Side-chain substitutions in a minibinder against an archaeal Lon protease

The target is an archaeal Lon protease from the Stenosarchaea group, possibly a single domain of it.

Target sequence: MEGDSASISIATAVISALENIPVDQSVAMTGSLSVRGDVLPIGGATYKIEAAALAGIKKVIIPKSNEDDVLIEEAYKGKIEIVPVTNIIEVMEHSLVGVDKKRIMEKLTKLTNLKLNLDIPEVVPT

Starting binder sequence: DDDDDDDDDERWFRRILILTHPVKKILMKLVVAVVAERLGIKEEDVSKEAAKAYLLDAFDVAANRNRQMRKQARIAKKAFKKLQ

Structure prediction before any mutation:
Amino acid sequence: MEGDSASISIATAVISALENIPVDQSVAMTGSLSVRGDVLPIGGATYKIEAAALAGIKKVIIPKSNEDDVLIEEAYKGKIEIVPVTNIIEVMEHSLVGVDKKRIMEKLTKLTNLKLNLDIPEVVPT
Amino acid sequence: DDDDDDDDDERWFRRILILTHPVKKILMKLVVAVVAERLGIKEEDVSKEAAKAYLLDAFDVAANRNRQMRKQARIAKKAFKKLQ
């Protein structure tokens, strides 16, 4: 597994931890992440999808920009869902599970649409 | 990728620094929103130190819950500390 392709998985796992919402363990993902939350293309998308299918993964999230590069053998198409995505919100929509998912996705979508520049104010509520 | 393995923490660290700078920006925005909600304050009132503390804890939790990403989450945590 290439290090560049782990950005969306690290971001998703950390957000899952922050919001205390599970990541679906039957979902794999590969993709690089821009500072604006865009999912950027990676190398070896077909290989990674086929490896996930052999491992019993039900859904693989990939960059939309890789969608046309993917040539999956017909035998795998019935076993695995390929989900092309363009941003981190779509990644989380297809990978987070749990009762709070709707509320959390609404929060995250609003945040992403605001295109946040984090300059945290120097106010300490202690 | 057996080569560079002993440099691996530093080379991997540099790769993670480059890759996690965009991730840091996104994660800090989300951490600020989470902290504001939990404290009942406006996002603009969330202190940098509070947001950082929550994020560092989240890296630890992510590493615990996701064994396949434990090394990557720990390296990303170190990279986040250095991007201050």
């Amino acid at each position: 597994m290439e290090g560049d392709s782990a950005s969306i998985s690290i971001a998703t796992a950390v957000i899952s931890a922050l919001e205390n919402i599970p990541v679906d363990q039957s979902v794999a993902m590969t993709g690089s992440l821009s500072v604006r939350g865009d999912v950027l293309p990676i190398g070896g998308a077909t290989y990674k999808i086929e490896a996930a299918a052999l491992a019993g993964i039900k859904k693989v999230i990939i960059p939309k920009s890789n969608e046309d590069d993917v040539l999956i053998e017909e035998a795998y198409k019935g076993k695995i869902e390929i989900v092309p995505v363009t941003n981190i919100i779509e990644v989380m929509e297809h990978s987070l599970v749990g009762v709070d998912k709707k509320r959390i996705m609404e929060k995250l979508t609003k945040l992403t649409n605001l295109k946040l520049n984090l300059d945290i104010p120097e106010v300490v509520p202690t | 990728d057996d080569d560079d393995d002993d440099d691996d923490d530093e080379r991997w660290f540099r790769r993670i620094l480059i890759l996690t700078h965009p991730v840091k920006k996104i994660l800090m925005k989300l951490v600020v929103a989470v902290v504001a909600e939990r404290l009942g304050i406006k996002e603009e009132d969330v202190s940098k130190e509070a947001a950082k503390a929550y994020l560092l804890d989240a890296f630890d939790v992510a590493a615990n819950r996701n064994r396949q990403m434990r090394k990557q989450a720990r390296i990303a945590k170190k990279a986040f500390k250095k991007l201050q």

All structures and binding changes here are computed predictions, not measurements.

1. The starting binder, our first template, receives Pro22Gly and Lys25His. Pro22 rests against target Ser34 and Val35, while Lys25 has no stable partner. Computed binding goes down, so the template stays. The binder shifts and Gly22 only grazes Val35, suggesting that the proline's bulk or rigidity helps seat it.

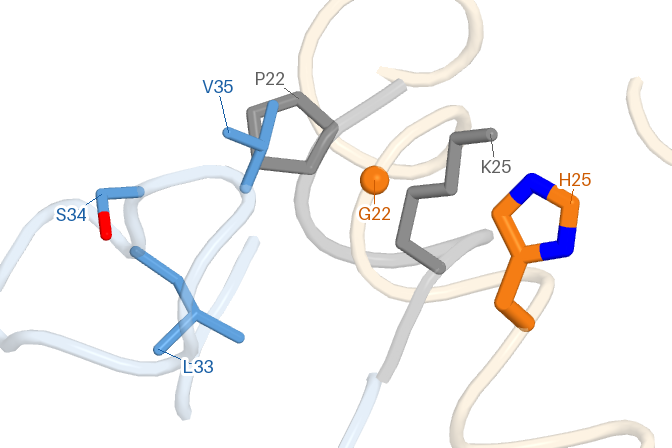
Pro22Gly and Lys25His near target Leu33, Ser34 and Val35, with old side chains gray, new ones orange and target residues blue. These views use one predicted model apiece and draw its polar contacts as dashes; the text goes by what most predictions agree on, which may be fewer bonds.

2. This mutant combines Leu19Met and Ala62Gly. Leu19 brushes target Gly3 and Ser7, and Ala62 sits against target Ala13 and Val14. The calculation strongly disfavors the pair and finds no reliable binding arrangement. Glycine may both remove a snug methyl contact and loosen the binder's third helix, though either substitution could be responsible.

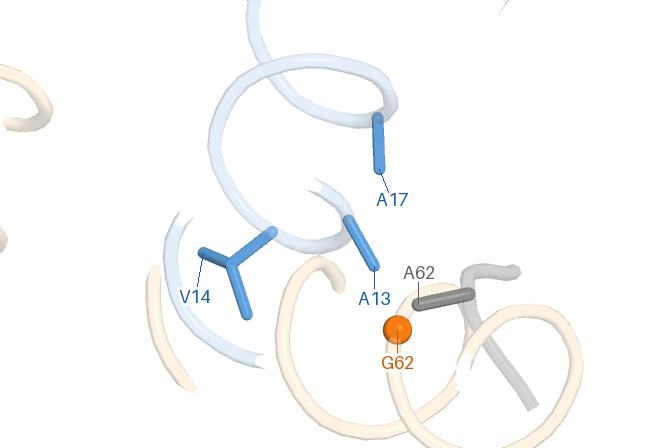
Ala62Gly beside target Ala13, Val14 and Ala17.

3. Val23Thr alters a residue lying against target Leu33, and Arg65Phe replaces one hydrogen-bonded to target Asn20. Computed binding falls sharply, and the binder's placement becomes uncertain. Plausibly, threonine brings a hydroxyl into a nonpolar contact while phenylalanine forfeits the hydrogen bond.

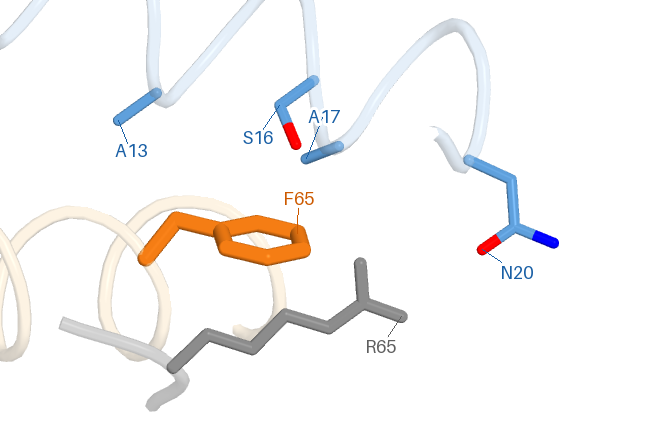
Arg65Phe near target Ala13, Ser16, Ala17 and Asn20.

4. Ser47Met and Ala51Trp change a loop position and a third-helix position, neither in steady contact with the target. The predicted effect is strongly negative, with no dependable model of the complex. Lost contacts cannot explain this, but the larger side chains might crowd the binder's fold or the target.

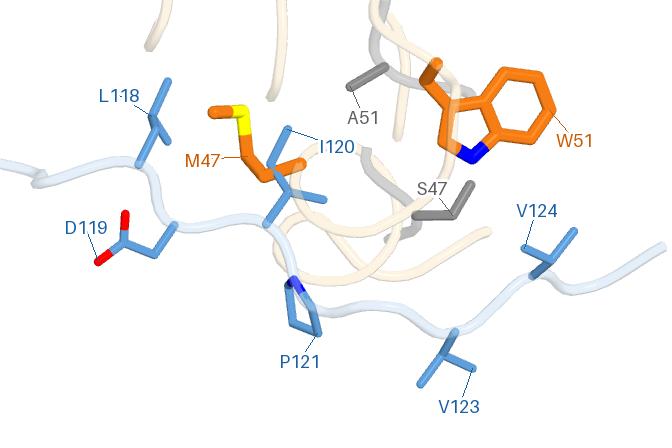
Ser47Met and Ala51Trp overlaid on the template's pose, near target Leu118 to Pro121, Val123 and Val124.

5. Lys25Leu and Val32Ala fall in the second helix, where neither original residue consistently touches the target. They are predicted to impair binding, and the template is kept. Leu25 reaches target Val35 and Ile120, but the binder moves and its Ala62 leaves target Val14. The new packing may come at the expense of the overall fit.

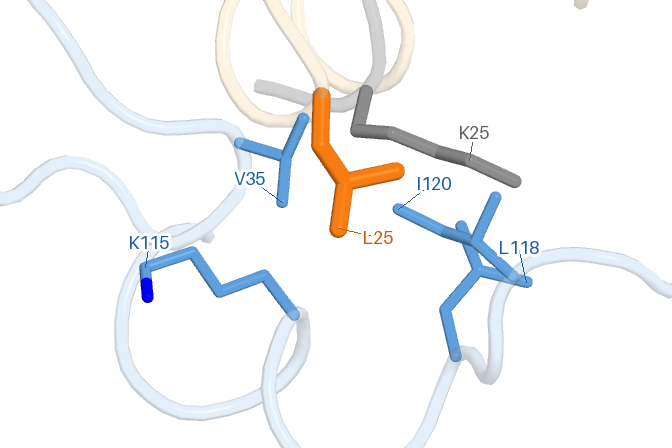
Lys25Leu with target Val35, Lys115, Leu118 and Ile120.

6. Here the substitutions are Ala58Leu, Met69Phe and Leu83Ala. Ala58 contacts target Leu18, Met69 contacts target Ser9 and Ala13, and Leu83 has no lasting partner. Computed binding rises greatly, and this mutant becomes the template. Leu58 spans target Val14, Ala17 and Leu18, while Phe69 keeps the methionine's partners. Binder Val23 and Val34 also gain contacts with target Ser7 and Leu18, respectively. Fuller coverage of this largely nonpolar target helix probably helps, although no single substitution can be credited.

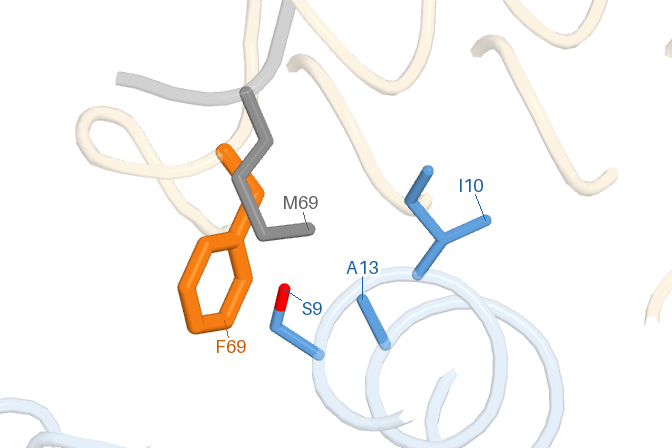
Met69Phe beside target Ser9, Ile10 and Ala13.

7. Glu37Asp shortens a side chain that forms a salt bridge with target Lys107, and Arg65Met replaces the hydrogen-bond partner of target Asn20. The mutant is predicted to diminish binding and is set aside. Asp37 keeps the charge but apparently lacks the reach. Met65 settles against target Ser16, Ala17, Asn20 and Ile21, which seems not to repay the lost polar interactions.

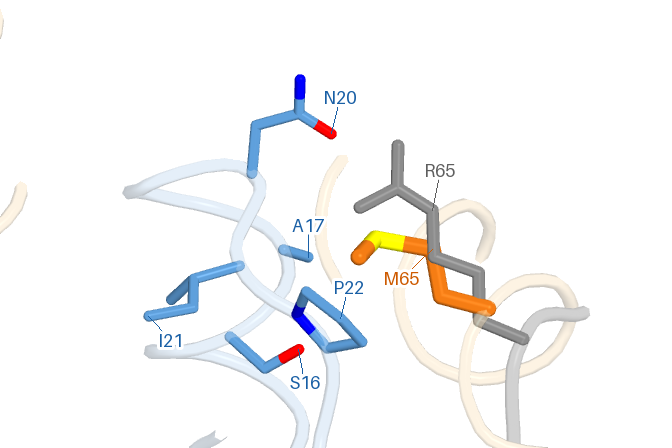
Arg65Met with target Ser16, Ala17, Asn20, Ile21 and Pro22.

8. Pro22Gly returns, now with Lys29Arg. Pro22 lies on target Ser34 and Val35, and Lys29 skims target Lys115 and Leu116. The calculation disfavors this combination, leaving the template unchanged. Gly22 again retains only a faint contact with Val35, and Arg29 presses against the like-charged Lys115. Since both glycine mutants fare worse, removing the proline is a likely contributor.

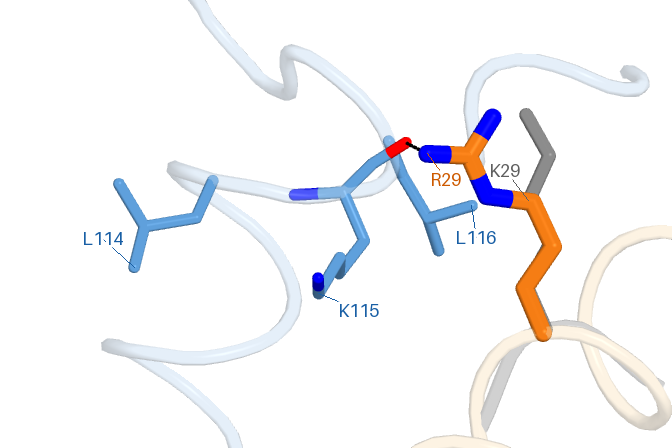
Lys29Arg near target Leu114, Lys115 and Leu116.

9. Pro22Ala, Arg38Ser and Phe69Tyr come together. Pro22 touches target Ser34 and Val35, and Phe69 touches target Ser9 and Ala13. Arg38 hydrogen-bonds to the backbone of target Leu18 and pairs with target Glu19, though it lies near the positive Lys107. Computed binding drops, so none is kept. Ala22 and Tyr69 preserve their predecessors' contacts, whereas Ser38 makes no steady ones, leaving the arginine's lost bonds as the likeliest cause.

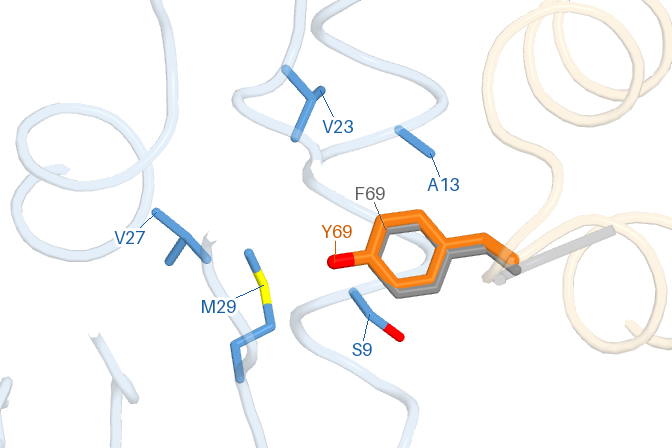
Phe69Tyr among target Ser9, Ala13, Val23, Val27 and Met29.

10. Leu19Lys and Ile26Arg each introduce a positive charge. Leu19 has no steady partner in this template, but Ile26 nestles against target Leu33, Val35 and Leu116. The pair is predicted to impair binding severely, and no trustworthy arrangement emerges. A charge is probably costly among those hydrophobic side chains, although position 19 also changes in mutant 2 and may matter too.

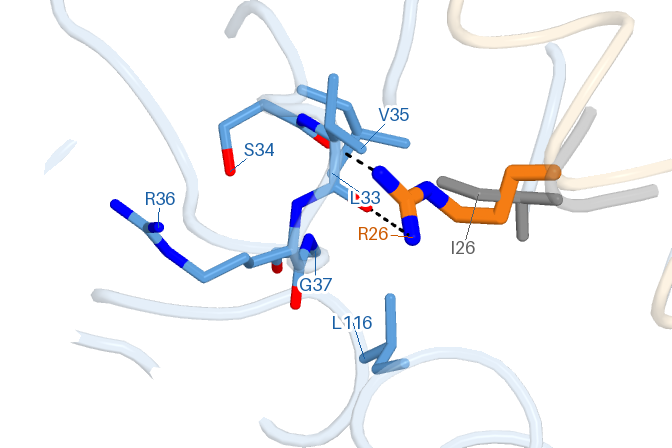
Ile26Arg beside target Leu33 to Gly37 and Leu116.

11. Lys25His is now paired with Lys29Met. Lys25 makes no persistent contact, and Lys29 lightly touches target Lys115 and Leu116. The predicted effect is positive, giving a new template. His25 meets target Val35, Met29 lies against Lys115 and Leu116, and binder Pro22 adds target Leu33. Methionine plausibly supplies packing without charge repulsion. The histidine's reappearance also casts further suspicion on the glycine in mutant 1.

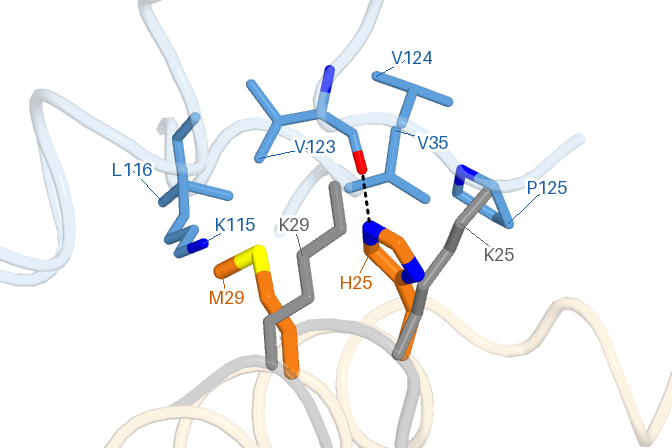
Lys29Met and Lys25His with target Val35, Lys115, Leu116 and Val123 to Pro125.

12. Ile18Arg changes a residue with no regular target contact, and Gln68Arg one that grazes target Asp24, Gln25 and Val27. Computed binding declines, and the template stands. Arg18 finds no partner and Arg68 makes only glancing contacts, while binder Arg38 gains a salt bridge to target Glu19. These contacts do not explain the decline.

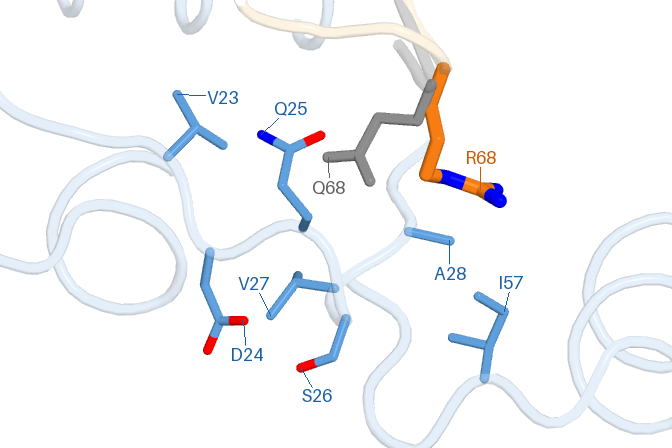
Gln68Arg near target Val23 to Ala28 and Ile57.

13. The next pair is Leu30Tyr and Ala73Val. Leu30 contacts target Ile15 and Leu111, while Ala73 has no steady partner. Predicted to boost binding, this mutant takes over as the template. Tyr30 keeps both contacts, adds target Leu18, Ile104, Lys107 and Leu108, and hydrogen-bonds to target Glu19. Val73 merely brushes target Ile10 and Ala13. Despite some contacts lost elsewhere, the gain probably comes from tyrosine, whose ring fills a hydrophobic groove while its hydroxyl finds a polar partner.

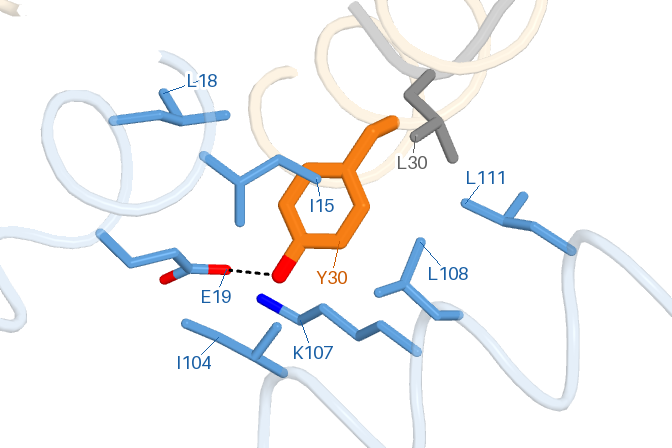
Leu30Tyr among target Ile15, Leu18, Glu19, Ile104, Lys107, Leu108 and Leu111.

14. Tyr30Trp enlarges the ring in that groove, and Asn66Leu replaces a loop residue touching target Ala13. The calculation heavily disfavors the mutant, which is dropped. Trp30 reaches target Ile88 and Met92 and hydrogen-bonds to target Thr112, but loses the Glu19 bond. Leu66 moves to target Ser9 and Ile10, and the whole binder shifts. The larger ring may be prying it out of register.

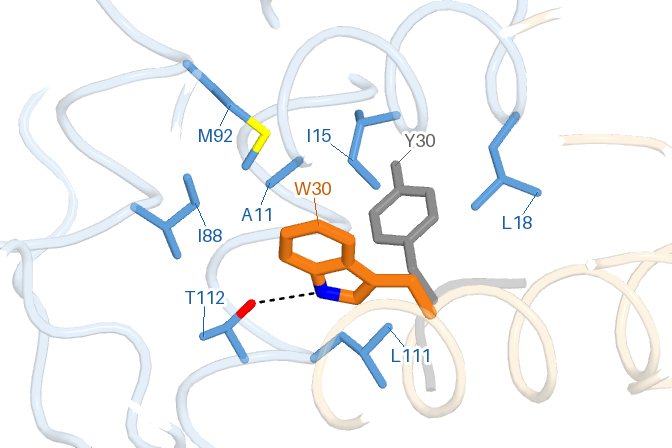
Tyr30Trp with target Ala11, Ile15, Leu18, Ile88, Met92, Leu111 and Thr112.

15. Leu58Trp, Phe59Val and Ala62Trp remodel the third helix. Leu58 covers target Ala17 and Leu18, Phe59 touches target Val14, and Ala62 touches target Ala13 and Val14. Computed binding plunges, with no credible placement for the binder. The tryptophans probably cannot fit between such closely packed helices, and valine may leave a gap.

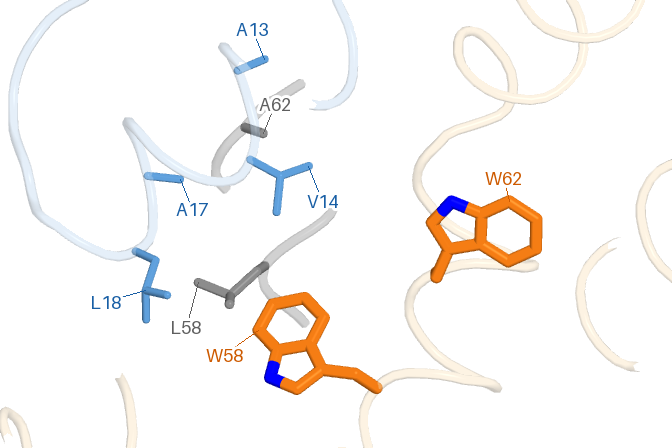
Leu58Trp and Ala62Trp overlaid on the template's pose, beside target Ala13, Val14, Ala17 and Leu18.

16. His21Asn alters a loop residue without a steady partner, and Leu58Ile reshapes the side chain on target Ala17 and Leu18. Computed binding is essentially unchanged, so the template remains. Ile58 keeps both contacts and adds target Val14, while binder Val34 loses target Leu18 and Lys107. Either medium-sized aliphatic residue appears acceptable at position 58.

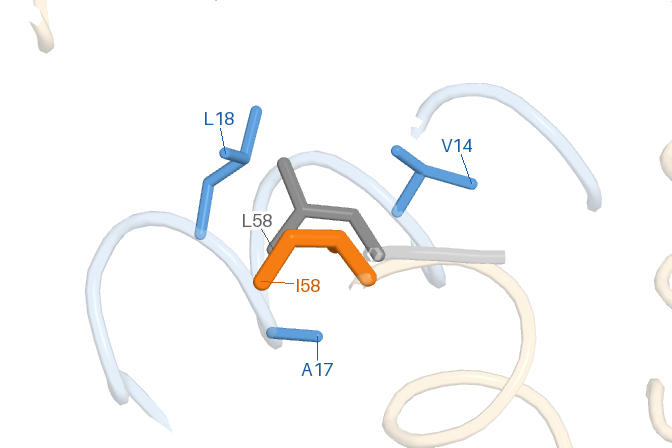
Leu58Ile against target Val14, Ala17 and Leu18.

The best design is mutant 13, carrying Lys25His, Lys29Met, Leu30Tyr, Ala58Leu, Met69Phe, Ala73Val and Leu83Ala. Its interface is modelled with confidence, and its predicted binding far exceeds that of the starting binder.

Final binder sequence: DDDDDDDDDERWFRRILILTHPVKHILMMYVVAVVAERLGIKEEDVSKEAAKAYLLDLFDVAANRNRQFRKQVRIAKKAFKKAQ

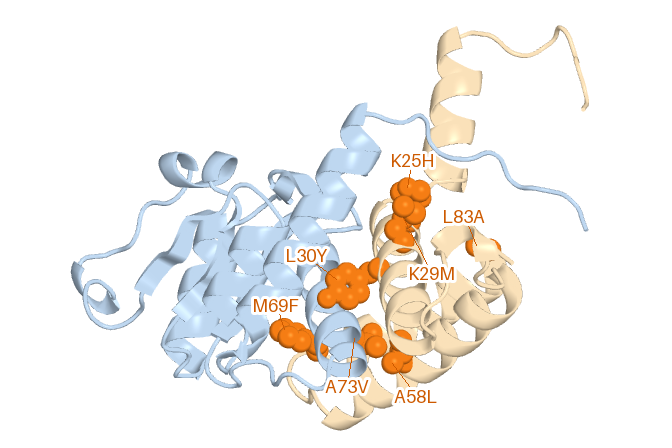
The final complex, with the target pale blue, the binder pale orange and side chains that differ from the start as orange spheres.

The predictions favor close hydrophobic coverage of the target helix from Ala6 to Leu18. On the binder, that means leucine or isoleucine at 58, a small alanine at 62 and phenylalanine at 59 and 69, supported by Val23, Leu27 and Val34. Tyrosine at 30 suits the groove between target Ile15 and Leu111 and bonds to target Glu19. Near target Leu33 to Val35 and Lys115, the calculations favor keeping binder Pro22 and Ile26 and placing an uncharged methionine at 29. Long charged side chains provide the polar links: binder Glu37 to target Lys107, Arg38 to the target Leu18 backbone, and Arg65 to target Asn20.

The predictions disfavor mutants that remove those links, put glycine at binder positions 22 or 62, introduce charge at 26, or place tryptophan at 30, 51, 58 or 62. Because every mutant combines substitutions, these individual preferences remain inferences.